# Antibody side chains against an acyl carrier protein

The target is the acyl carrier protein (ACP) of Mycoplasmopsis: MNTREIIIKKLQNLTKVKFNEDSLLEDLKIDSLDLAELIIEAEQAFEISIDDNKLNDVKTVKDVILLIENSN

The starting binder is an antibody Fv: VH: QVQLVQSGAEVKKPGASVKVSCKASGYTFTDYAIHWVRQAPGQGLEWMGYIFPRWDLIKYHQNFKDRVTMTRDTSISTAYMELSRLRSDDTAVYYCARDDWVNGRDAGMAYWGQGTTVTVSS VL: DIVMSQSPSSLSASVGDRVTITCKSSQSIYKSNYGYNLLAWYQQKPGKSPKLLIYWASTRFSGVPDRFSGSGSGTDFTLTISSLQPEDFATYYCQQYLSDSTFGQGTKLEIK

Predicted structure:
Amino acid sequence: MNTREIIIKKLQNLTKVKFNEDSLLEDLKIDSLDLAELIIEAEQAFEISIDDNKLNDVKTVKDVILLIENSN
Amino acid sequence: QVQLVQSGAEVKKPGASVKVSCKASGYTFTDYAIHWVRQAPGQGLEWMGYIFPRWDLIKYHQNFKDRVTMTRDTSISTAYMELSRLRSDDTAVYYCARDDWVNGRDAGMAYWGQGTTVTVSS
Amino acid sequence: DIVMSQSPSSLSASVGDRVTITCKSSQSIYKSNYGYNLLAWYQQKPGKSPKLLIYWASTRFSGVPDRFSGSGSGTDFTLTISSLQPEDFATYYCQQYLSDSTFGQGTKLEIK
């Protein structure tokens, strides 16, 4: 399963809202703590360090996927 | 060994504020939420909210959101809870507790501070 | 808030007894994506902090004796102590942590 599929499945677990890669994260009504813990889980699983400043630029599902894919 | 050490007991008058500290050690402070839970004398446990220290993400229970402020100082691995406009029914033991989590969801709160007794009396 | 209702409020029992404490949530606390109910059980003795016994409804926390077990699903949950020991006399709380964590009112377990 590729990184995109893994991230989408984890996001599906955090919201009842149907979405695609172009969906805005704010529209998914995800608990902020759940999203924070997903990010830390990704850092641990992939042994990466996500730049907090780049997190501020994330708006869509696709942005999350690209951020994780492009961090080392 | 994960440890949470809270500040000492406080006696306050109605209308005052109290700020309780919770110093964490034995783990990466910024990776886990700190919850605040209180217990009035002879009563059960009441969840007040949490703070996630890395991004200062905060959620307050609706009953407290107008009077509680949760903060942290990551340089000293310390979380704070401040409760304002104190009333006699705010007399309680205040606990901090760390979220344990696996796969993005917590596994309960395994680590608790020793509690801070706050007494509000005229 | 998801309301957690514990039963009974208090219970008298003898060393060696089997004890059952129930907890009902006002709505399902099952998270289907991980296959877990987000329910924990805590033990608290007077003057002490709560101690985690069970999480995910049925998973025993490290170091907790195997006489403690949790069961249930959806809205109905049970803590069982299979053979009471003197150190088990305490107050027990259930907690849901699916949404805005809430605790049951507690069950005080007293020596008969």

Binder residues carry H: for the heavy chain or L: for the light chain, and target residues have no prefix. Numbering runs sequentially along each chain. All structures and binding outcomes here are computed predictions, and none comes from an experiment.

The site is mostly helical. Leu33, Ala36, Ile39, Ile40 and Leu55 form a hydrophobic patch, bordered by the acidic Asp31, Asp34, Glu37, Glu43 and Asp52. At the start, H:Phe52 and H:Trp55 of CDR-H2 cover much of the patch, while H:Trp101 of CDR-H3 lies at its edge. Each trial is compared with the parent sequence, meaning the best design so far.

## The helix face and its acidic border

Trial 1 puts leucine in place of H:Trp101 and is predicted to diminish binding. The tryptophan rests against Glu37, Ile40 and Glu41, whereas the variant cannot be placed reliably. In this parent sequence, the broad ring probably supplies packing that leucine cannot match.

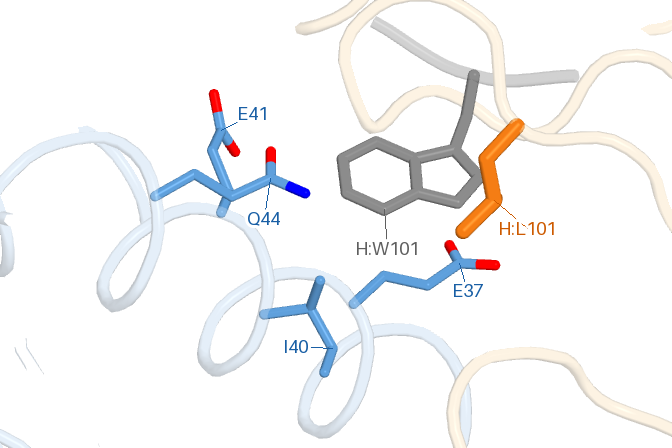
Leucine in place of H:Trp101 near Glu37, Ile40 and Glu41, with the old side chain gray, the new one orange and target residues blue. Each close-up shows one of several predicted models, with close polar atoms joined by dashes; the text goes by what most predictions agree on, which may be fewer bonds.

With asparagine in place of H:Arg54, the trial 2 design is far less likely to bind, by the model. Arginine forms salt bridges with Glu43 and Asp52 and a hydrogen bond to the Ile50 backbone. The variant's position is uncertain, but a short, neutral amide presumably lacks the reach and charge these acids favor.

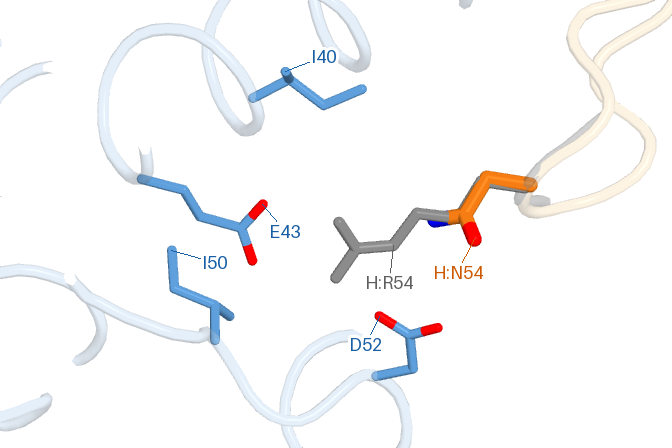
Asparagine in place of H:Arg54, overlaid on the parent's pose near Glu43, Ile50 and Asp52.

Trial 3 combines aspartate in place of H:Asn103 with lysine in place of L:Tyr36, and is predicted to boost binding. The old asparagine only grazes Glu41, and neither the tyrosine nor the new residues hold a lasting contact. The binder shifts, however. H:Tyr50 gains packing with Ser32 and a hydrogen bond to the Leu33 backbone, H:Leu57 reaches Leu55, and H:Asp99 escapes the like charge of Glu37, although H:Trp55 loses its hydrogen bond to Asp52. The benefit seems indirect and cannot be assigned to either change. Both enter the parent sequence.

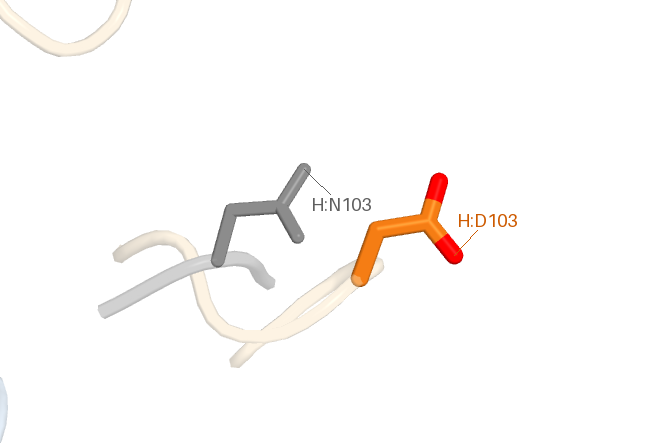
Aspartate in place of H:Asn103, with the earlier binder overlaid on the new pose.

Trial 4 again tries leucine in place of H:Trp101, which is now predicted to diminish binding sharply. The ring still covers Glu37 and Ile40, and no dependable pose emerges without it. This parent sequence also appears to rely on that packing.

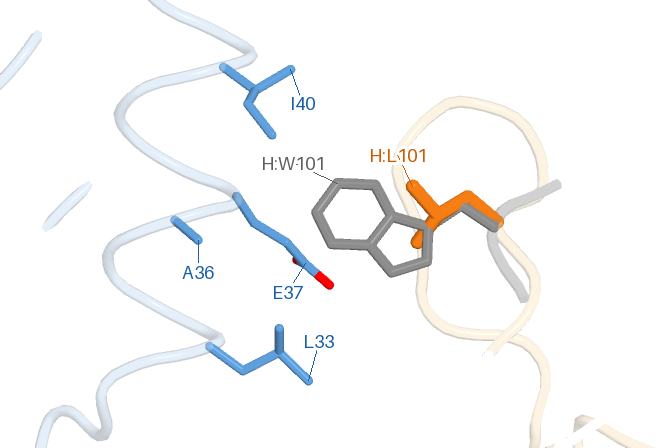
Leucine in place of H:Trp101, overlaid on the parent's pose near Glu37 and Ile40.

## The hydrophobic patch

In trial 5, arginine in place of H:Trp55 and asparagine in place of H:Asp99 make the design less likely to bind, by the model. Tryptophan spans Ala36, Ile39, Ile40, Glu43, Asp52 and Leu55, while arginine keeps only Leu55, adding a hydrogen bond to its backbone. Position H:99 loses a faint contact with Leu33. Uncovering the patch is a plausible cost, though either change may contribute.

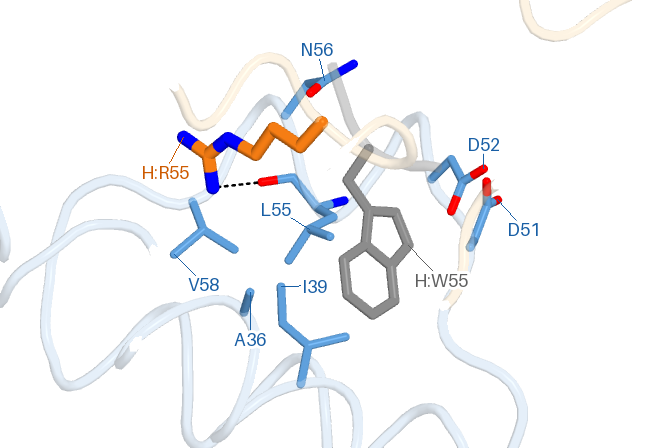
Arginine in place of H:Trp55, with Ala36, Ile39, Asp52 and Leu55.

Trial 6 puts histidine in place of both H:Trp55 and H:Trp101, asparagine in place of H:Leu57 and methionine in place of H:Asp99. The set is predicted to diminish binding greatly. The tryptophans and leucine cover much of the patch, and smaller or more polar residues probably suit it poorly. Their contacts are unknown because the variant has no trustworthy pose.

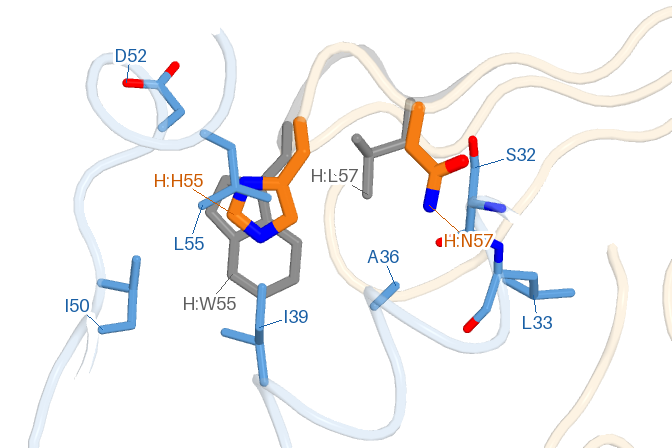
Histidine in place of H:Trp55 and asparagine in place of H:Leu57, overlaid on the parent's pose near Ser32, Ala36, Ile39 and Leu55.

## CDR-H3 beside Asp34 and Glu37

Arginine in place of H:Asp106, in trial 7, is predicted to boost binding. Aspartate only brushes Leu33 and Glu37, whereas arginine lies against Leu33 and forms salt bridges with Asp34 and Glu37. Its hydrocarbon stem and positive tip seem well matched to a leucine flanked by acids. Elsewhere, H:Tyr50 and H:Lys59 engage Asp31, and H:Trp55 regains its hydrogen bond to Asp52. The change is carried forward.

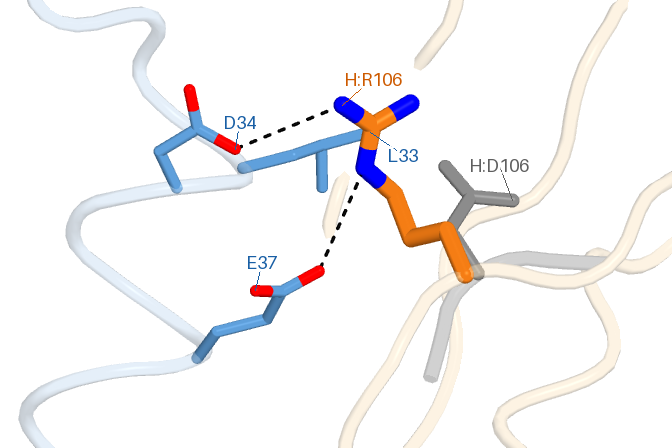
Arginine in place of H:Asp106, with Leu33, Asp34 and Glu37.

Trial 8 brings glutamine in place of H:Asp100, leucine in place of H:Trp101, and asparagine in place of both H:Asp103 and L:Thr59. The result is more likely to bind, by the model. Tryptophan's packing with Ala36, Glu37 and Ile40 disappears, and no new residue touches the target consistently, so contacts do not explain the gain. Shedding negative charge may help against an acidic target, and H:Arg106 may now make the ring dispensable. All four changes join the parent sequence, returning H:103 to its starting residue.

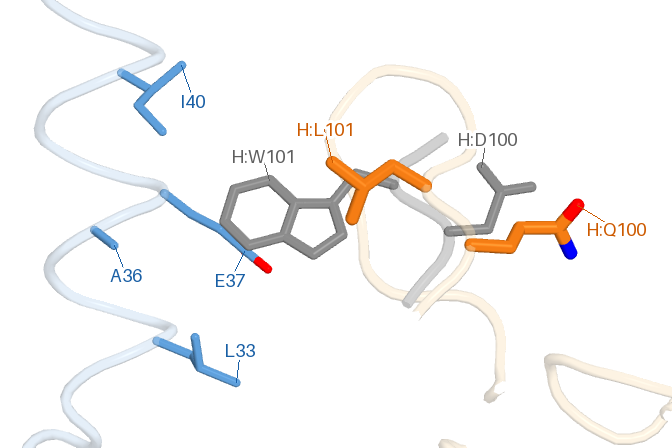
Leucine in place of H:Trp101 and glutamine in place of H:Asp100, near Ala36, Glu37 and Ile40.

## CDR-H2 from Asp31 to Asp52

Trial 9 tests phenylalanine in place of H:Trp55 and is predicted to diminish binding. The smaller ring keeps Ala36, Ile39, Asp52 and Leu55, but loses Ile40, Ile50 and the hydrogen bond to Asp52. Both the breadth of the indole and its NH group appear useful.

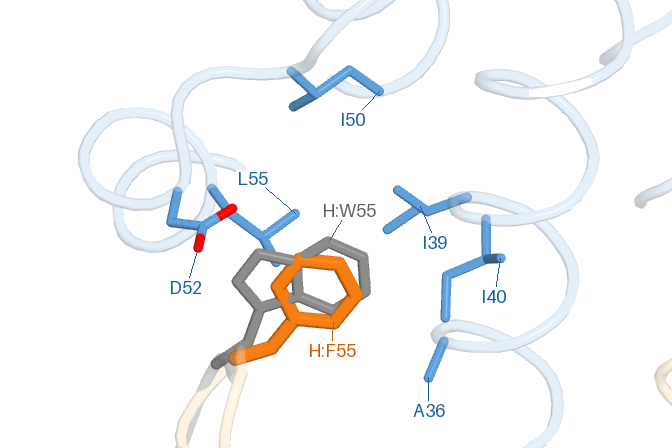
Phenylalanine in place of H:Trp55, among Ile39, Ile40, Ile50 and Asp52.

Lysine in place of H:Tyr50 and tyrosine in place of H:Arg105 leave the trial 10 design much less likely to bind, by the model. H:Tyr50 packs and hydrogen-bonds along Asp31, Ser32 and Leu33, while H:Arg105 merely skims Glu37. The variant cannot be positioned with confidence. Losing the tyrosine's network is a plausible cause, but the changes are not tested separately.

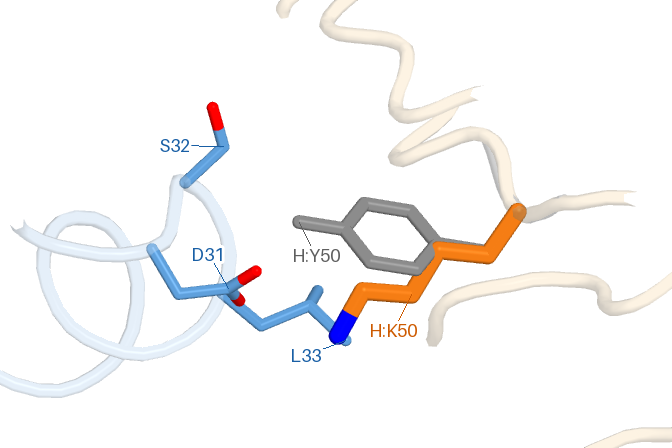
Lysine in place of H:Tyr50, overlaid on the parent's pose beside Asp31, Ser32 and Leu33.

Trial 11 has proline in place of H:Phe52, glutamine in place of H:Arg54, isoleucine in place of H:Leu57 and leucine in place of L:Asn33. Together they are predicted to diminish binding severely, and the new contacts are unresolved. The changes remove a ring lying on Leu33, Ala36 and Ile40, along with the charge paired with Glu43 and Asp52. Proline may also distort the loop.

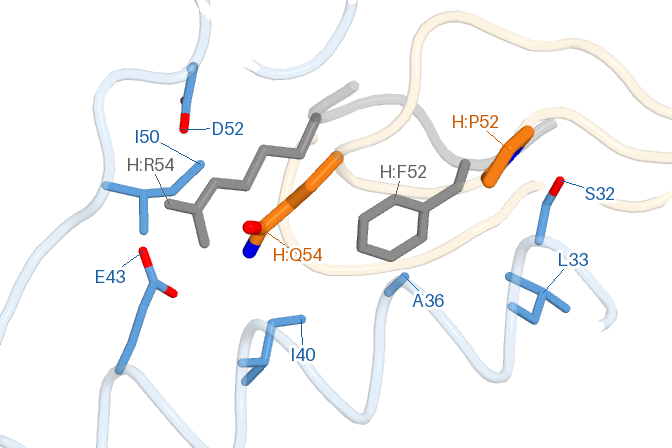
Glutamine in place of H:Arg54 and proline in place of H:Phe52, overlaid on the parent's pose near Leu33, Ile40, Glu43 and Asp52.

## The loops around Leu33

Trial 12 places arginine in place of H:Leu101, histidine in place of H:Arg106, and glycine in place of both H:Ala110 and L:Asn33. This design is far less likely to bind, by the model. H:Arg101 gains a salt bridge with Glu37, but at H:106 the salt bridges to Asp34 and Glu37 become hydrogen bonds. The binder also moves, bringing H:Asp99 near Glu37 and breaking the hydrogen bonds from H:Tyr50 to Asp31 and Leu33. These costs apparently outweigh the new ion pair.

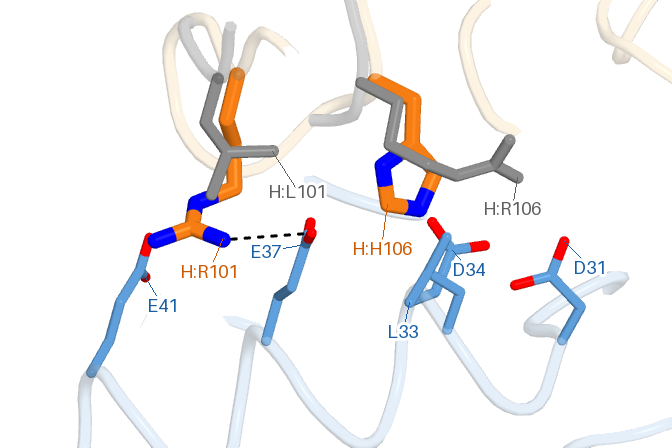
Histidine in place of H:Arg106 and arginine in place of H:Leu101 near Leu33, Asp34 and Glu37, with the earlier binder overlaid on the new pose.

In trial 13, threonine in place of H:Asp31, alanine in place of H:Pro53, valine in place of L:Leu38 and tryptophan in place of L:Ser99 are predicted to diminish binding. Of the replaced residues, only the serine steadily meets the target, hydrogen-bonding to Asp31. Tryptophan hardly reaches that aspartate, suggesting that a small hydroxyl fits better, though the other changes could affect loop shape.

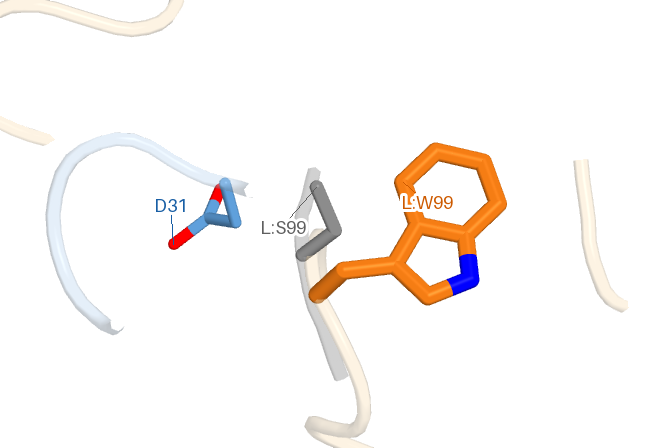
Tryptophan in place of L:Ser99, beside the target's Asp31.

Trial 14 uses phenylalanine in place of H:Ala33, valine in place of H:Gly104, glycine in place of H:Ala110 and aspartate in place of L:Asn37. By the model, it is less likely to bind. Phenylalanine keeps alanine's contact with Leu33, and valine meets Glu41. However, H:Phe52 loses Leu33, and H:Arg106 loses its salt bridge to Asp34. The added bulk may displace these neighbors.

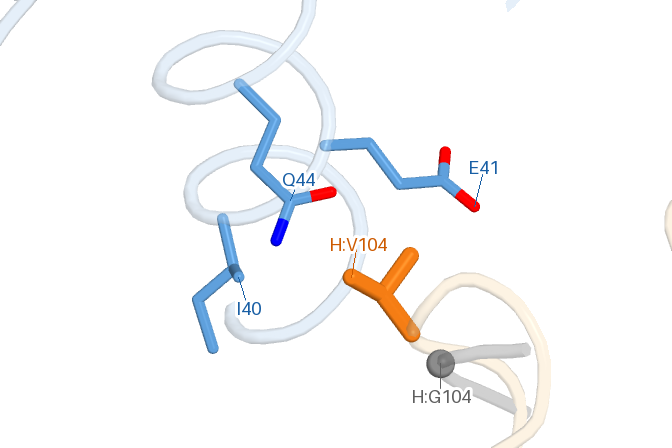
Valine in place of H:Gly104, near Ile40, Glu41 and Gln44.

Asparagine in place of H:Asp99, alone in trial 15, is predicted to diminish binding steeply. The aspartate makes only glancing contact with Leu33, and asparagine makes no lasting one. Yet H:Ala33 loses Leu33, and H:Tyr50 loses its hydrogen bonds to Asp31 and the Leu33 backbone. The aspartate may help organize the binder's own loops.

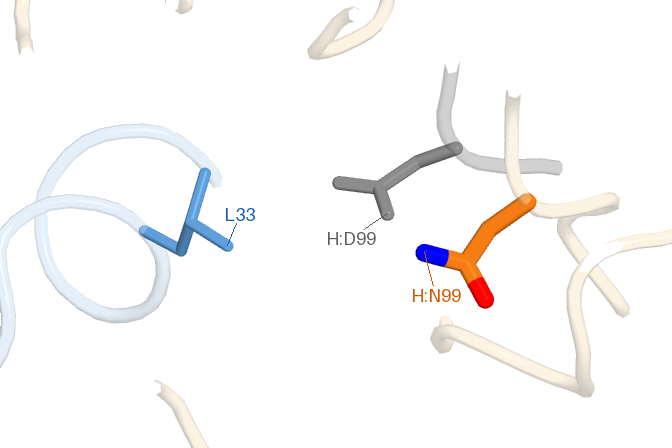
Asparagine in place of H:Asp99, near Leu33.

With serine in place of H:Asp31 and valine in place of L:Leu38, trial 16 is predicted to leave binding about the same. Neither position engages the target steadily before or after, which fits this tolerance. The parent sequence stays as it is.

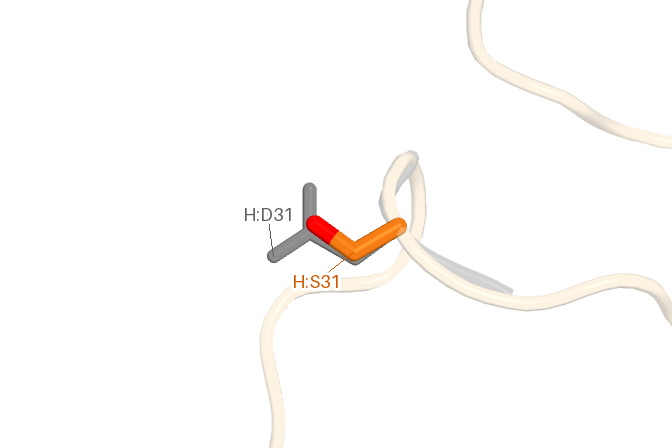
Serine in place of H:Asp31.

## The patch and its border together

Trial 17 pairs phenylalanine in place of H:Trp55 with tryptophan in place of H:Arg106, and is far less likely to bind, by the model. H:Trp106 lies against Leu33 and hydrogen-bonds to its backbone, but cannot form arginine's salt bridges. The hydrogen bonds from H:55 to Asp52 and from L:Ser99 to Asp31 also vanish. Packing seems a poor substitute for polar contacts with these acids.

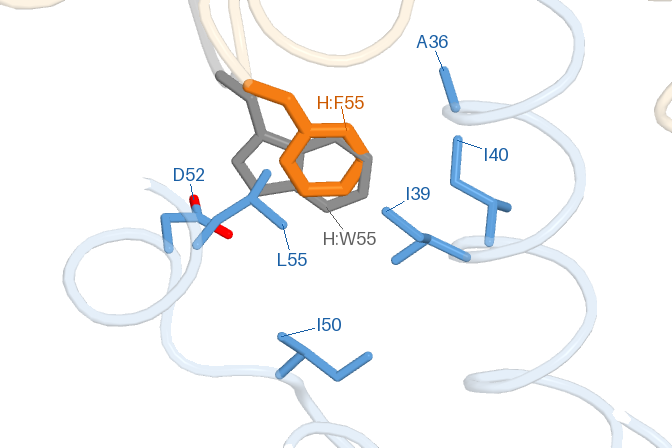
Phenylalanine in place of H:Trp55, with Ala36, Ile39, Ile40 and Asp52.

Trial 18 puts phenylalanine in place of H:Trp55, proline in place of both H:Arg106 and L:Asp100, and threonine in place of L:Asn59. The combination is predicted to diminish binding greatly. No reliable pose results, but losing the indole's hydrogen bond to Asp52 and arginine's salt bridges to Asp34 and Glu37 probably contributes.

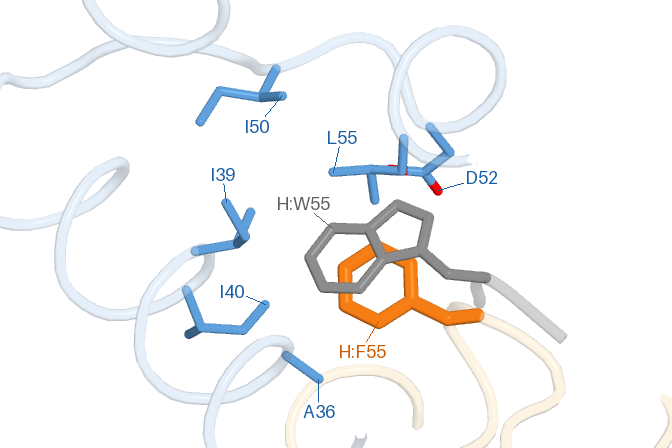
Phenylalanine in place of H:Trp55, overlaid on the parent's pose near Ile39, Asp52 and Leu55.

## The whole interface

The best design overall comes from trial 8: VH: QVQLVQSGAEVKKPGASVKVSCKASGYTFTDYAIHWVRQAPGQGLEWMGYIFPRWDLIKYHQNFKDRVTMTRDTSISTAYMELSRLRSDDTAVYYCARDQLVNGRRAGMAYWGQGTTVTVSS VL: DIVMSQSPSSLSASVGDRVTITCKSSQSIYKSNYGKNLLAWYQQKPGKSPKLLIYWASNRFSGVPDRFSGSGSGTDFTLTISSLQPEDFATYYCQQYLSDSTFGQGTKLEIK

By the model, it is far more likely to bind than the starting Fv, and its interface is predicted with confidence. It differs from the start by H:Gln100, H:Leu101, H:Arg106, L:Lys36 and L:Asn59.

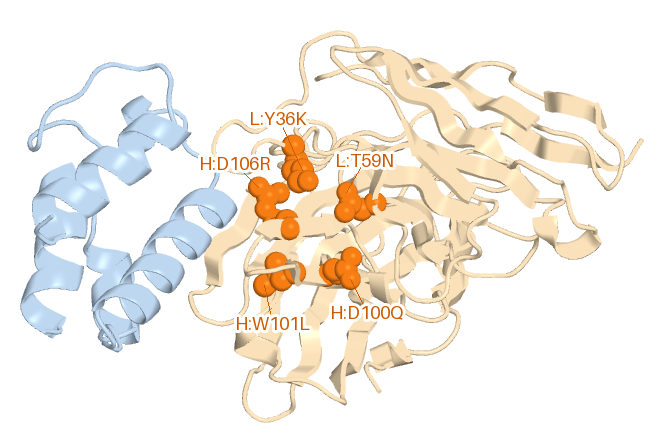
The final complex, with the target pale blue, the binder pale orange and side chains that differ from the start as orange spheres.

The predictions favor aromatic cover for the hydrophobic patch: tryptophan at H:55, phenylalanine at H:52, and tyrosine at H:50 along Asp31 to Leu33. Around it they favor long, positive side chains, with H:Arg54 facing Glu43 and Asp52, H:Arg106 facing Asp34 and Glu37, H:Lys59 facing Asp31, and L:Lys31 facing Asp34. L:Tyr34 and L:Ser99 add hydrogen bonds to Glu37 and Asp31, respectively.

They argue against shrinking H:Trp55, removing the charge at H:54 or H:106 and, less certainly, adding bulk at H:33 or L:99. Leucine at H:101 is tolerated only in a design that has H:Arg106 and other changes. Although the target is acidic, the predictions also favor keeping H:Asp99, which appears to support the contacts its neighbors make.